# A minibinder for a Maridesulfovibrio response regulator receiver protein

Target sequence: MATSIRSHIKGKLKGKHILLADDEVLTTAEYENALIEAGCKLTRVKSIEEAYQSINKNKNNIDFIILDLDLHTVPTELKNYILEMGDNCTTNKAQVLGLYLCESKINISYCYYSVVANSYWRNKFEKDVNVYDKFDLAPIDLVEKIYETYVDQDKK

Starting binder, 66 residues: MNIDKILKEIDEVMEYDPEKALKMGESFIDYLIDEKGYTNEQAKEVIRKIKNSLLKVLLLFYLYRR

Predicted structure:
């Protein structure tokens, strides 16, 4: 039963490189299994700082970014975005990365995937970003949503 | 059965022994489904009551892979 469920995502992300920013190995094993079955290369980071460094080092090599909202360790370079969030900064600090991507015009697609999806701060910079609730989507279903993103991009 | 009391206990253990808290949570989910007949959706609602965000995700993903 579990193996038959995975067959609908097999190979859908072949040739893609995904950055996964989530702070615990145990919470990422389910993602890793689904993403491996989909055929992508996976880079996992555990903090906002690590994601920031990975984005800048590899921006021409990363096709998609999956961000938990409740990440920590904001790098010095992004602390101004915490100030801009102001009172809207709650369990959603990872949004500094989304703001950074938009302001720096880094052309990498991304989504939020979190149990605190309702903490997402709607702002004037992040247009059309997908915010997914872990209670609504299992990791295997998230793979389908990522695939839809690349199909929609190809329409243009 | 007092679900809130059991979850409070698990959340308290999470502060000192995360591995034990996870095993307690997994066993409790198994009990709810296998012994008390909870659906996956009912188990999700129990998991939502957990205060610790990491434990919540770990148990949610445990439920998904059951």
């Amino acid at each position: 039963m579990a193996t038959s469920i995975r067959s609908h995502i097999k190979g859908k992300l072949k040739g893609k490189h995904i950055l996964l920013a989530d702070d615990e190995v145990l919470t990422t094993a389910e993602y890793e299994n689904a993403l491996i079955e989909a055929g992508c290369k996976l880079t996992r980071v555990k903090s906002i700082e690590e994601a920031y460094q990975s984005i800048n080092k590899n921006k021409n090599n990363i096709d998609f970014i999956i961000l938990d909202l409740d990440l920590h360790t904001v790098p010095t370079e992004l602390k101004n975005y915490i100030l801009e969030m102001g009172d809207n900064c709650t369990t959603n600090k990872a949004q500094v990365l989304g703001l950074y991507l938009c302001e720096s015009k880094i052309n990498i697609s991304y989504c939020y995937y979190s149990v605190v999806a309702n903490s997402y701060w709607r702002n004037k910079f992040e247009k059309d970003v997908n915010v997914y609730d872990k209670f609504d989507l299992a990791p295997i279903d998230l793979v389908e949503k990522i695939y839809e993103t690349y199909v929609d991009q190809d329409k243009k | 059965m007092n679900i809130d009391k059991i979850l409070k206990e698990i959340d308290e253990v999470m502060e000192y022994d995360p591995e034990k808290a996870l095993k307690m949570g997994e066993s409790f989910i198994d009990y709810l489904i296998d012994e008390k007949g909870y659906t996956n959706e009912q188990a999700k609602e129990v998991i939502r009551k957990i205060k610790n965000s990491l434990l919540k995700v770990l148990l949610l993903f445990y439920l998904y892979r059951r």

The site on this receiver protein comprised the helical residues Leu26, Thr27, Glu30, Tyr31, Lys134, Phe135, Asp136 and Pro139, the strand residue Tyr113, and the loop residues Glu24, Val115, Leu137 and Ala138.

In the starting complex, the binder's helix 3 met target Phe135 through Lys44, Ile47 and Arg48, while its helix 4 ran from target Glu24 to Ala138. Nothing was assayed: all structures and effects on binding are model predictions. Each mutant was made from the running best and compared with it.

## Helices 3 and 4 across the site

The first mutant, K44I with L54F, was predicted to be deleterious. Binder Lys44 had hydrogen-bonded to the backbone of target Phe135, and Leu54 had rested against target Glu24. Isoleucine cannot donate that bond and phenylalanine adds bulk beside an acid, but the binder could not be placed reliably, so neither explanation could be checked.

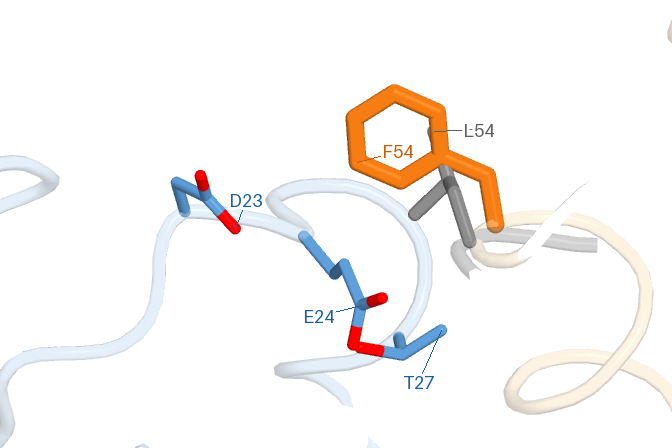
L54F near target Asp23, Glu24 and Thr27, with the old side chain gray, the new one orange and target residues blue. These views use one predicted model apiece and draw its polar contacts as dashes; the description keeps to bonds found in a majority of the models.

Combining I47L, R48M and S53H was expected to reduce affinity. Binder Ile47 and Arg48 had lain against target Phe135, while Ser53 only grazed target Asp70. The mutant's position was uncertain, and the three effects could not be separated.

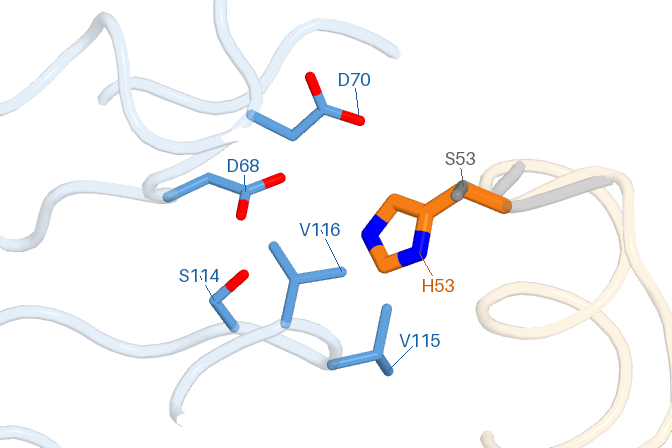
S53H laid onto the earlier pose, near target Asp70, Ser114 and Val115.

L60W was predicted to be beneficial and became the running best. Leu60 had touched target Lys134 and Phe135. Tryptophan hydrogen-bonded to the backbone of both and lay against Phe135 and Ala138. The pose shifted, and binder Tyr64 gave up its own bonds to those backbones. An indole, offering both a broad surface and a hydrogen-bond donor, plausibly suited this exposed main chain.

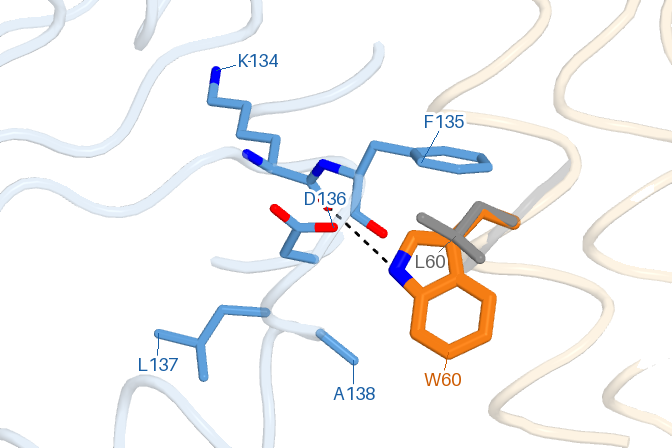
L60W by target Lys134, Phe135 and Ala138, with the old binder laid onto the new pose.

K56E with L58M was expected to reduce affinity sharply. Binder Lys56 had leaned on target Phe135, and Leu58 on target Leu26 and Thr27. No dependable complex emerged. Reversing a charge near a site with several acids may have contributed.

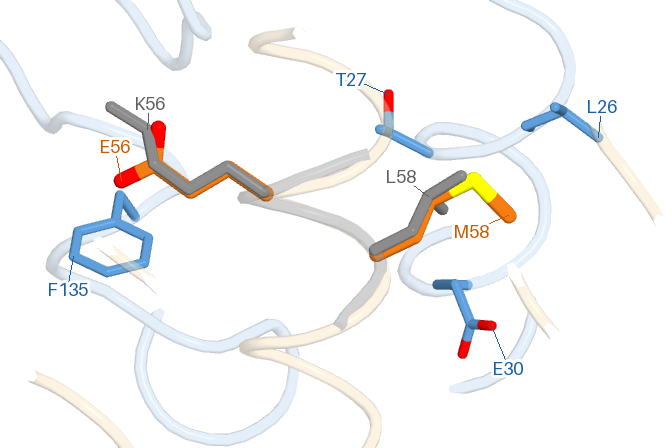
L58M and K56E laid onto the earlier pose, near target Leu26, Thr27, Glu30 and Phe135.

## Helix 2 and the face of helix 4

L22Q was predicted to be neutral and was not retained. Neither leucine nor glutamine at this helix 2 position made a lasting contact with the target, consistent with the lack of effect.

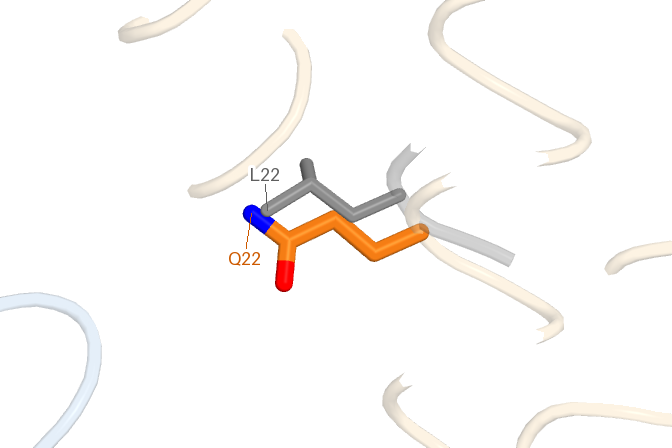
L22Q, with no target residue close enough to be drawn.

On its own, L58H was predicted to be deleterious. Leucine had covered target Leu26 and Thr27, whereas with histidine the binding mode became uncertain. A polar ring was probably a poor partner for their methyl groups.

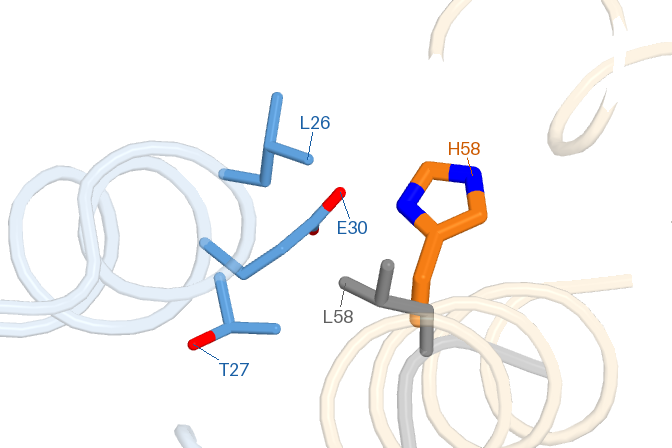
L58H beside target Leu26, Thr27 and Glu30.

The mutant carrying K56F, L58R and Y64V was expected to reduce affinity greatly. It replaced the binder's contacts with target Phe135 at position 56 and with Leu26 and Thr27 at 58. It also removed Tyr64, which by then touched target Ile5, Ala138 and Ile140 and hydrogen-bonded to Asp141. Without a trustworthy pose, no single change could be blamed.

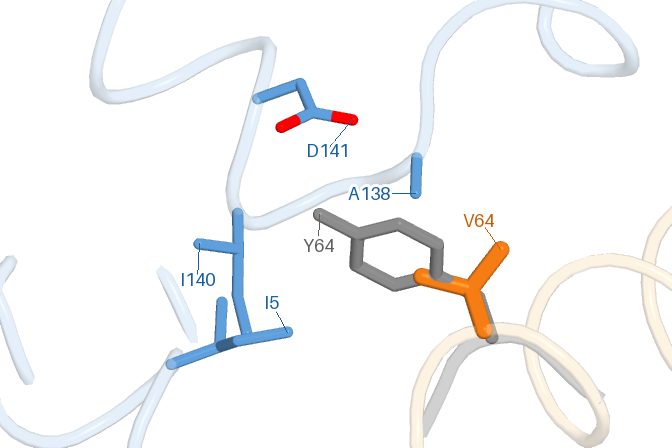
Y64V laid onto the earlier pose, near target Ile5, Ala138, Ile140 and Asp141.

Together, K56R and F61W were expected to enhance affinity, and both were carried forward. Arg56 lay against target Phe135 as lysine had. Trp61 kept phenylalanine's contacts with target Thr27, Glu30, Lys134, Ala138 and Pro139, and reached Tyr31 and Tyr113 as well. It also hydrogen-bonded to the Lys134 backbone, a bond that binder Trp60 lost. The larger ring may have filled this pocket better, although neither change was tried alone.

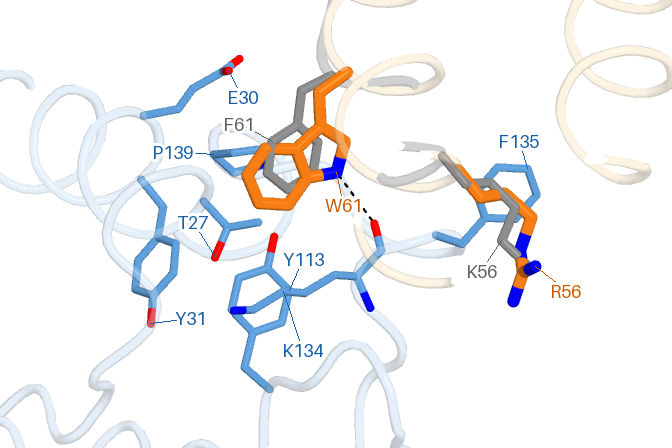
F61W and K56R among target Thr27, Tyr31, Tyr113, Lys134 and Phe135.

## The edges of the interface

R48M was predicted to be strongly deleterious. Methionine still touched target Phe135, but binder Lys44 lost its bond to that residue's backbone and Ile47 lost its contact with Phe135. Arginine, which can stack its positive charge against an aromatic ring, may have helped hold helix 3 in place.

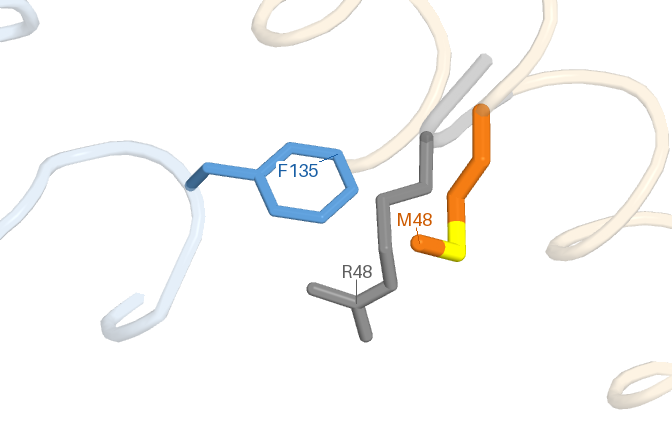
R48M next to target Phe135.

A reduction in affinity was expected for R65H. Binder Arg65 had formed a salt bridge with target Glu30, while histidine touched target Ile140 instead. The shorter, mostly uncharged side chain apparently could not make up for the ion pair.

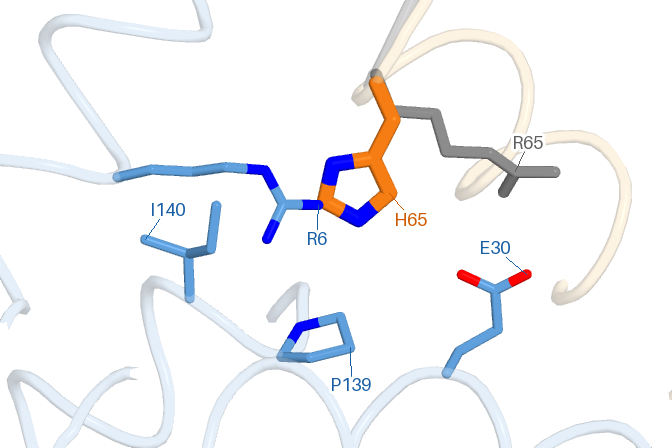
R65H near target Glu30, Pro139 and Ile140.

L54S was expected to enhance affinity substantially and entered the running best. Where leucine had merely rested against target Glu24, serine hydrogen-bonded to it. Binder Lys44 gained a salt bridge with target Asp136, Leu58 reached target Glu30, and Val57 moved from target Val115 and Phe135 to Thr27. A small hydroxyl likely suited the carboxylate and let the helices settle differently.

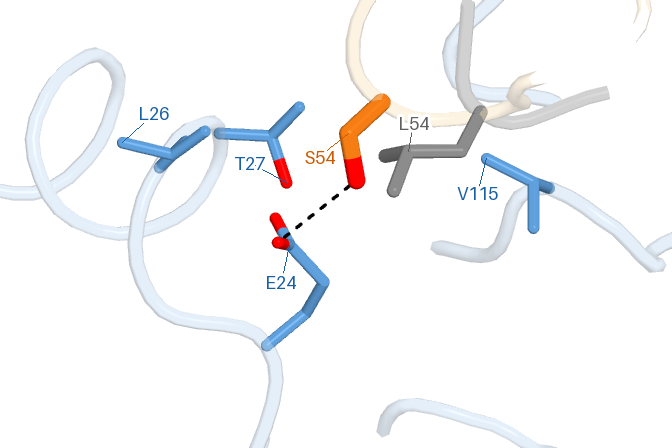
L54S among target Glu24, Leu26, Thr27 and Val115.

## Around target Phe135

For W60F, the prediction was strongly deleterious. Tryptophan had spanned target Phe135, Asp136, Leu137 and Ala138, but phenylalanine reached only Phe135 and Asp136. Binder Leu58 also lost touch with target Glu30, suggesting that this ring seated helix 4 less well.

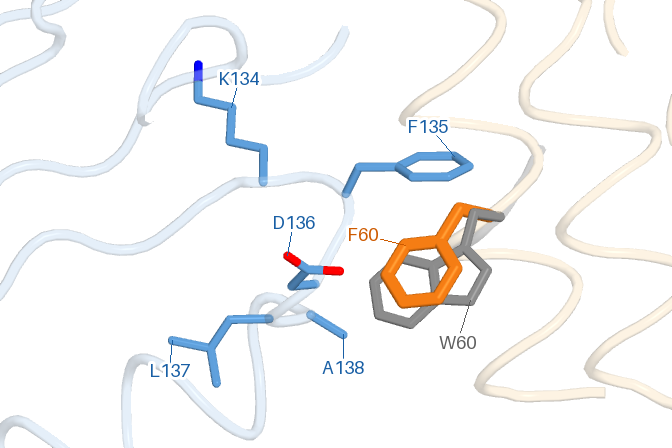
W60F beside target Phe135, Asp136, Leu137 and Ala138.

L22I, I47L and W60A were jointly predicted to be beneficial, and all three were kept. Binder Ile22 had no persistent target contact, Leu47 met target Phe135 as isoleucine had, and Ala60 touched Phe135 alone. Binder Lys44 lost its backbone hydrogen bond to that residue. These contacts did not explain the gain, and no change could be credited separately. Still, a large ring at 60 was evidently dispensable here, so size alone could not account for the W60F result.

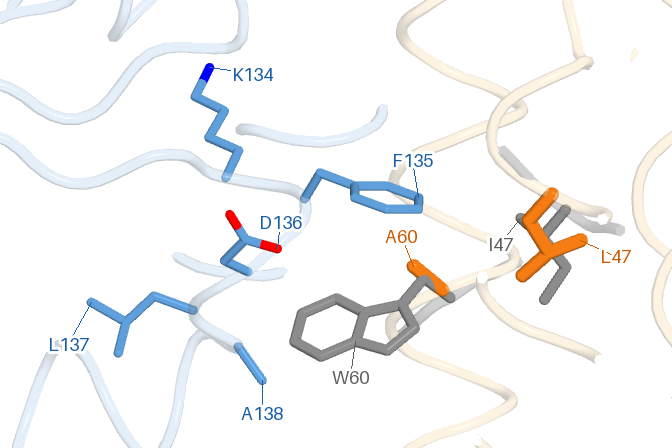
W60A and I47L near target Lys134, Phe135 and Ala138.

Pairing K44V with R48W was expected to reduce affinity considerably. Both new side chains still touched target Phe135, but valine could not keep Lys44's salt bridge with target Asp136. As with R48M, preserving contact with Phe135 was not enough once positive charge had been removed from helix 3.

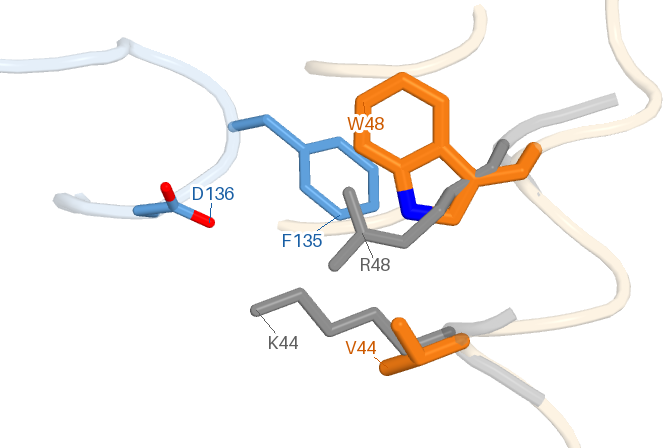
K44V and R48W by target Phe135 and Asp136.

## Helix 4 and its neighbours on helix 3

L58Y with W61M was predicted to be highly deleterious. Tyr58 kept target Leu26 and Glu30 but lost Thr27. Met61 held on to target Thr27, Glu30 and Pro139, yet lost Ala138 and Lys134, including the backbone hydrogen bond. Methionine has neither the breadth nor the donor of an indole, though the tyrosine may have shared responsibility.

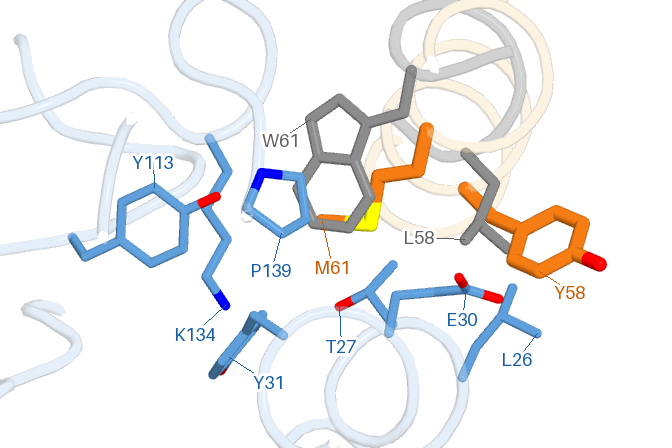
W61M and L58Y among target Leu26, Thr27, Glu30, Lys134 and Pro139.

A large drop in affinity was expected from L58D. Leucine had fitted against target Leu26, Thr27 and Glu30, whereas aspartate scarcely reached Leu26 and Thr27. It probably both removed nonpolar cover and brought a negative charge near Glu30. New contacts from binder Trp61 and Tyr64 did not compensate.

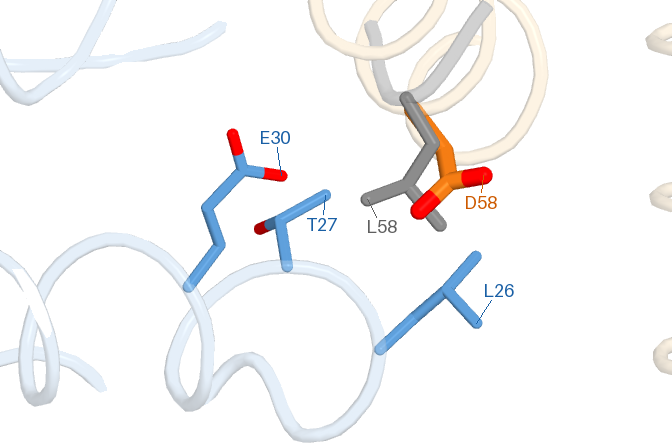
L58D facing target Leu26, Thr27 and Glu30.

R56I was likewise predicted to be markedly deleterious. Both side chains touched target Phe135, so the contacts gave no explanation. Loss of a long cationic side chain was one possibility, consistent with the mutants containing K56E and K56F.

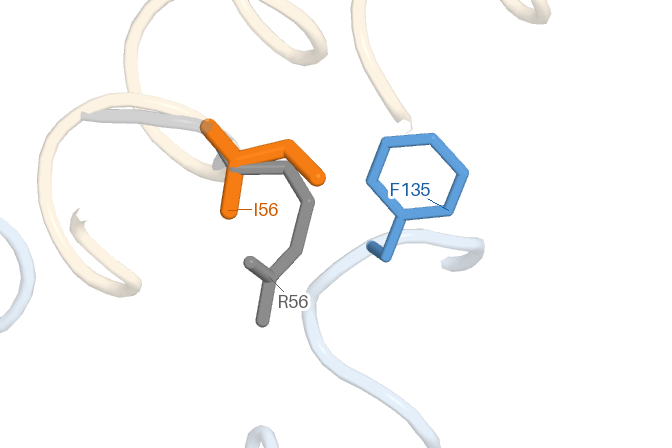
R56I next to target Phe135.

The combination of R48Y and S54Y was expected to reduce affinity severely. Tyr48 stayed against target Phe135 but lacked arginine's charge. Tyr54 spread over target Glu24, Thr27 and Val115 without serine's hydrogen bond to Glu24. More contact at 54 thus did not rescue the mutant, and either change could have caused the loss.

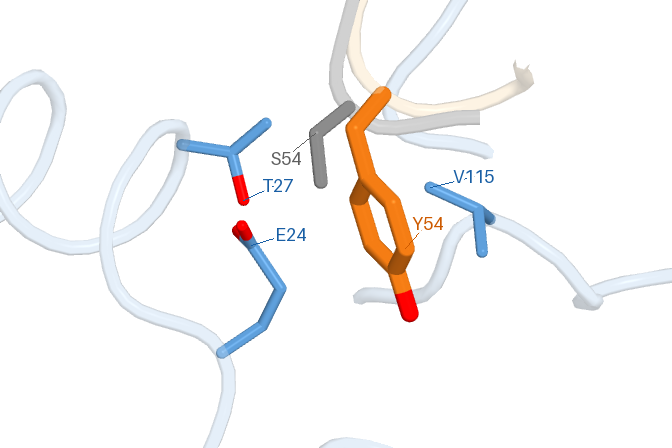
S54Y among target Glu24, Thr27 and Val115.

K44Y, R48E and L58F together were predicted to be very deleterious. Tyr44 only brushed target Phe135 and made no salt bridge with Asp136. Glu48 still touched Phe135 but carried the opposite charge to arginine. Phe58, like tyrosine before it, kept target Leu26 and Glu30 while losing Thr27. All three were plausible contributors.

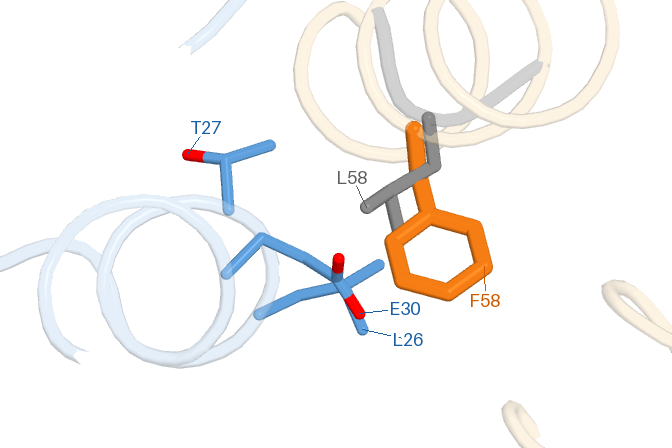
L58F beside target Leu26, Thr27 and Glu30.

## What the target favored

The overall best design carried L22I, I47L, L54S, K56R, L60A and F61W. It was expected to enhance affinity greatly over the start, and its interface was modelled with confidence.

Final binder: MNIDKILKEIDEVMEYDPEKAIKMGESFIDYLIDEKGYTNEQAKEVLRKIKNSSLRVLLAWYLYRR

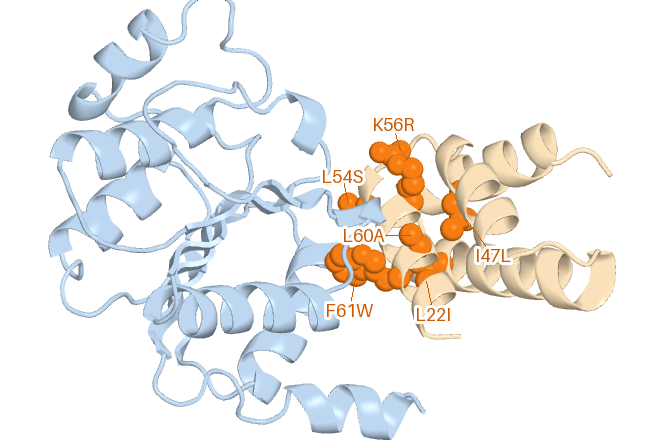
The final complex, with the target pale blue, the binder pale orange and side chains that differ from the start as orange spheres.

The predictions favored surrounding target Phe135 with binder positions 44, 47, 48, 56 and 60. Long, positive side chains suited 48 and 56, as well as 44, where lysine paired with target Asp136. Position 47 stayed aliphatic. Position 60 depended on context: tryptophan outdid leucine and phenylalanine, yet alanine served in the best design.

Along the rest of helix 4, the predictions favored a small hydroxyl at 54 for target Glu24, and leucine at 58 over target Leu26 and Thr27. Tryptophan at 61, favored together with Arg56, lay between target Thr27 and Pro139 and bonded to the Lys134 backbone. Binder Val57 and Tyr64 added contacts with target Thr27 and the Phe135 backbone, respectively, and arginine was preferred to histidine at 65.

The predictions argued against removing positive charge around target Phe135 and against polar or charged residues at binder position 58. Aromatic rings at 54 or 58 also appeared only in poorer mutants, though always alongside other changes.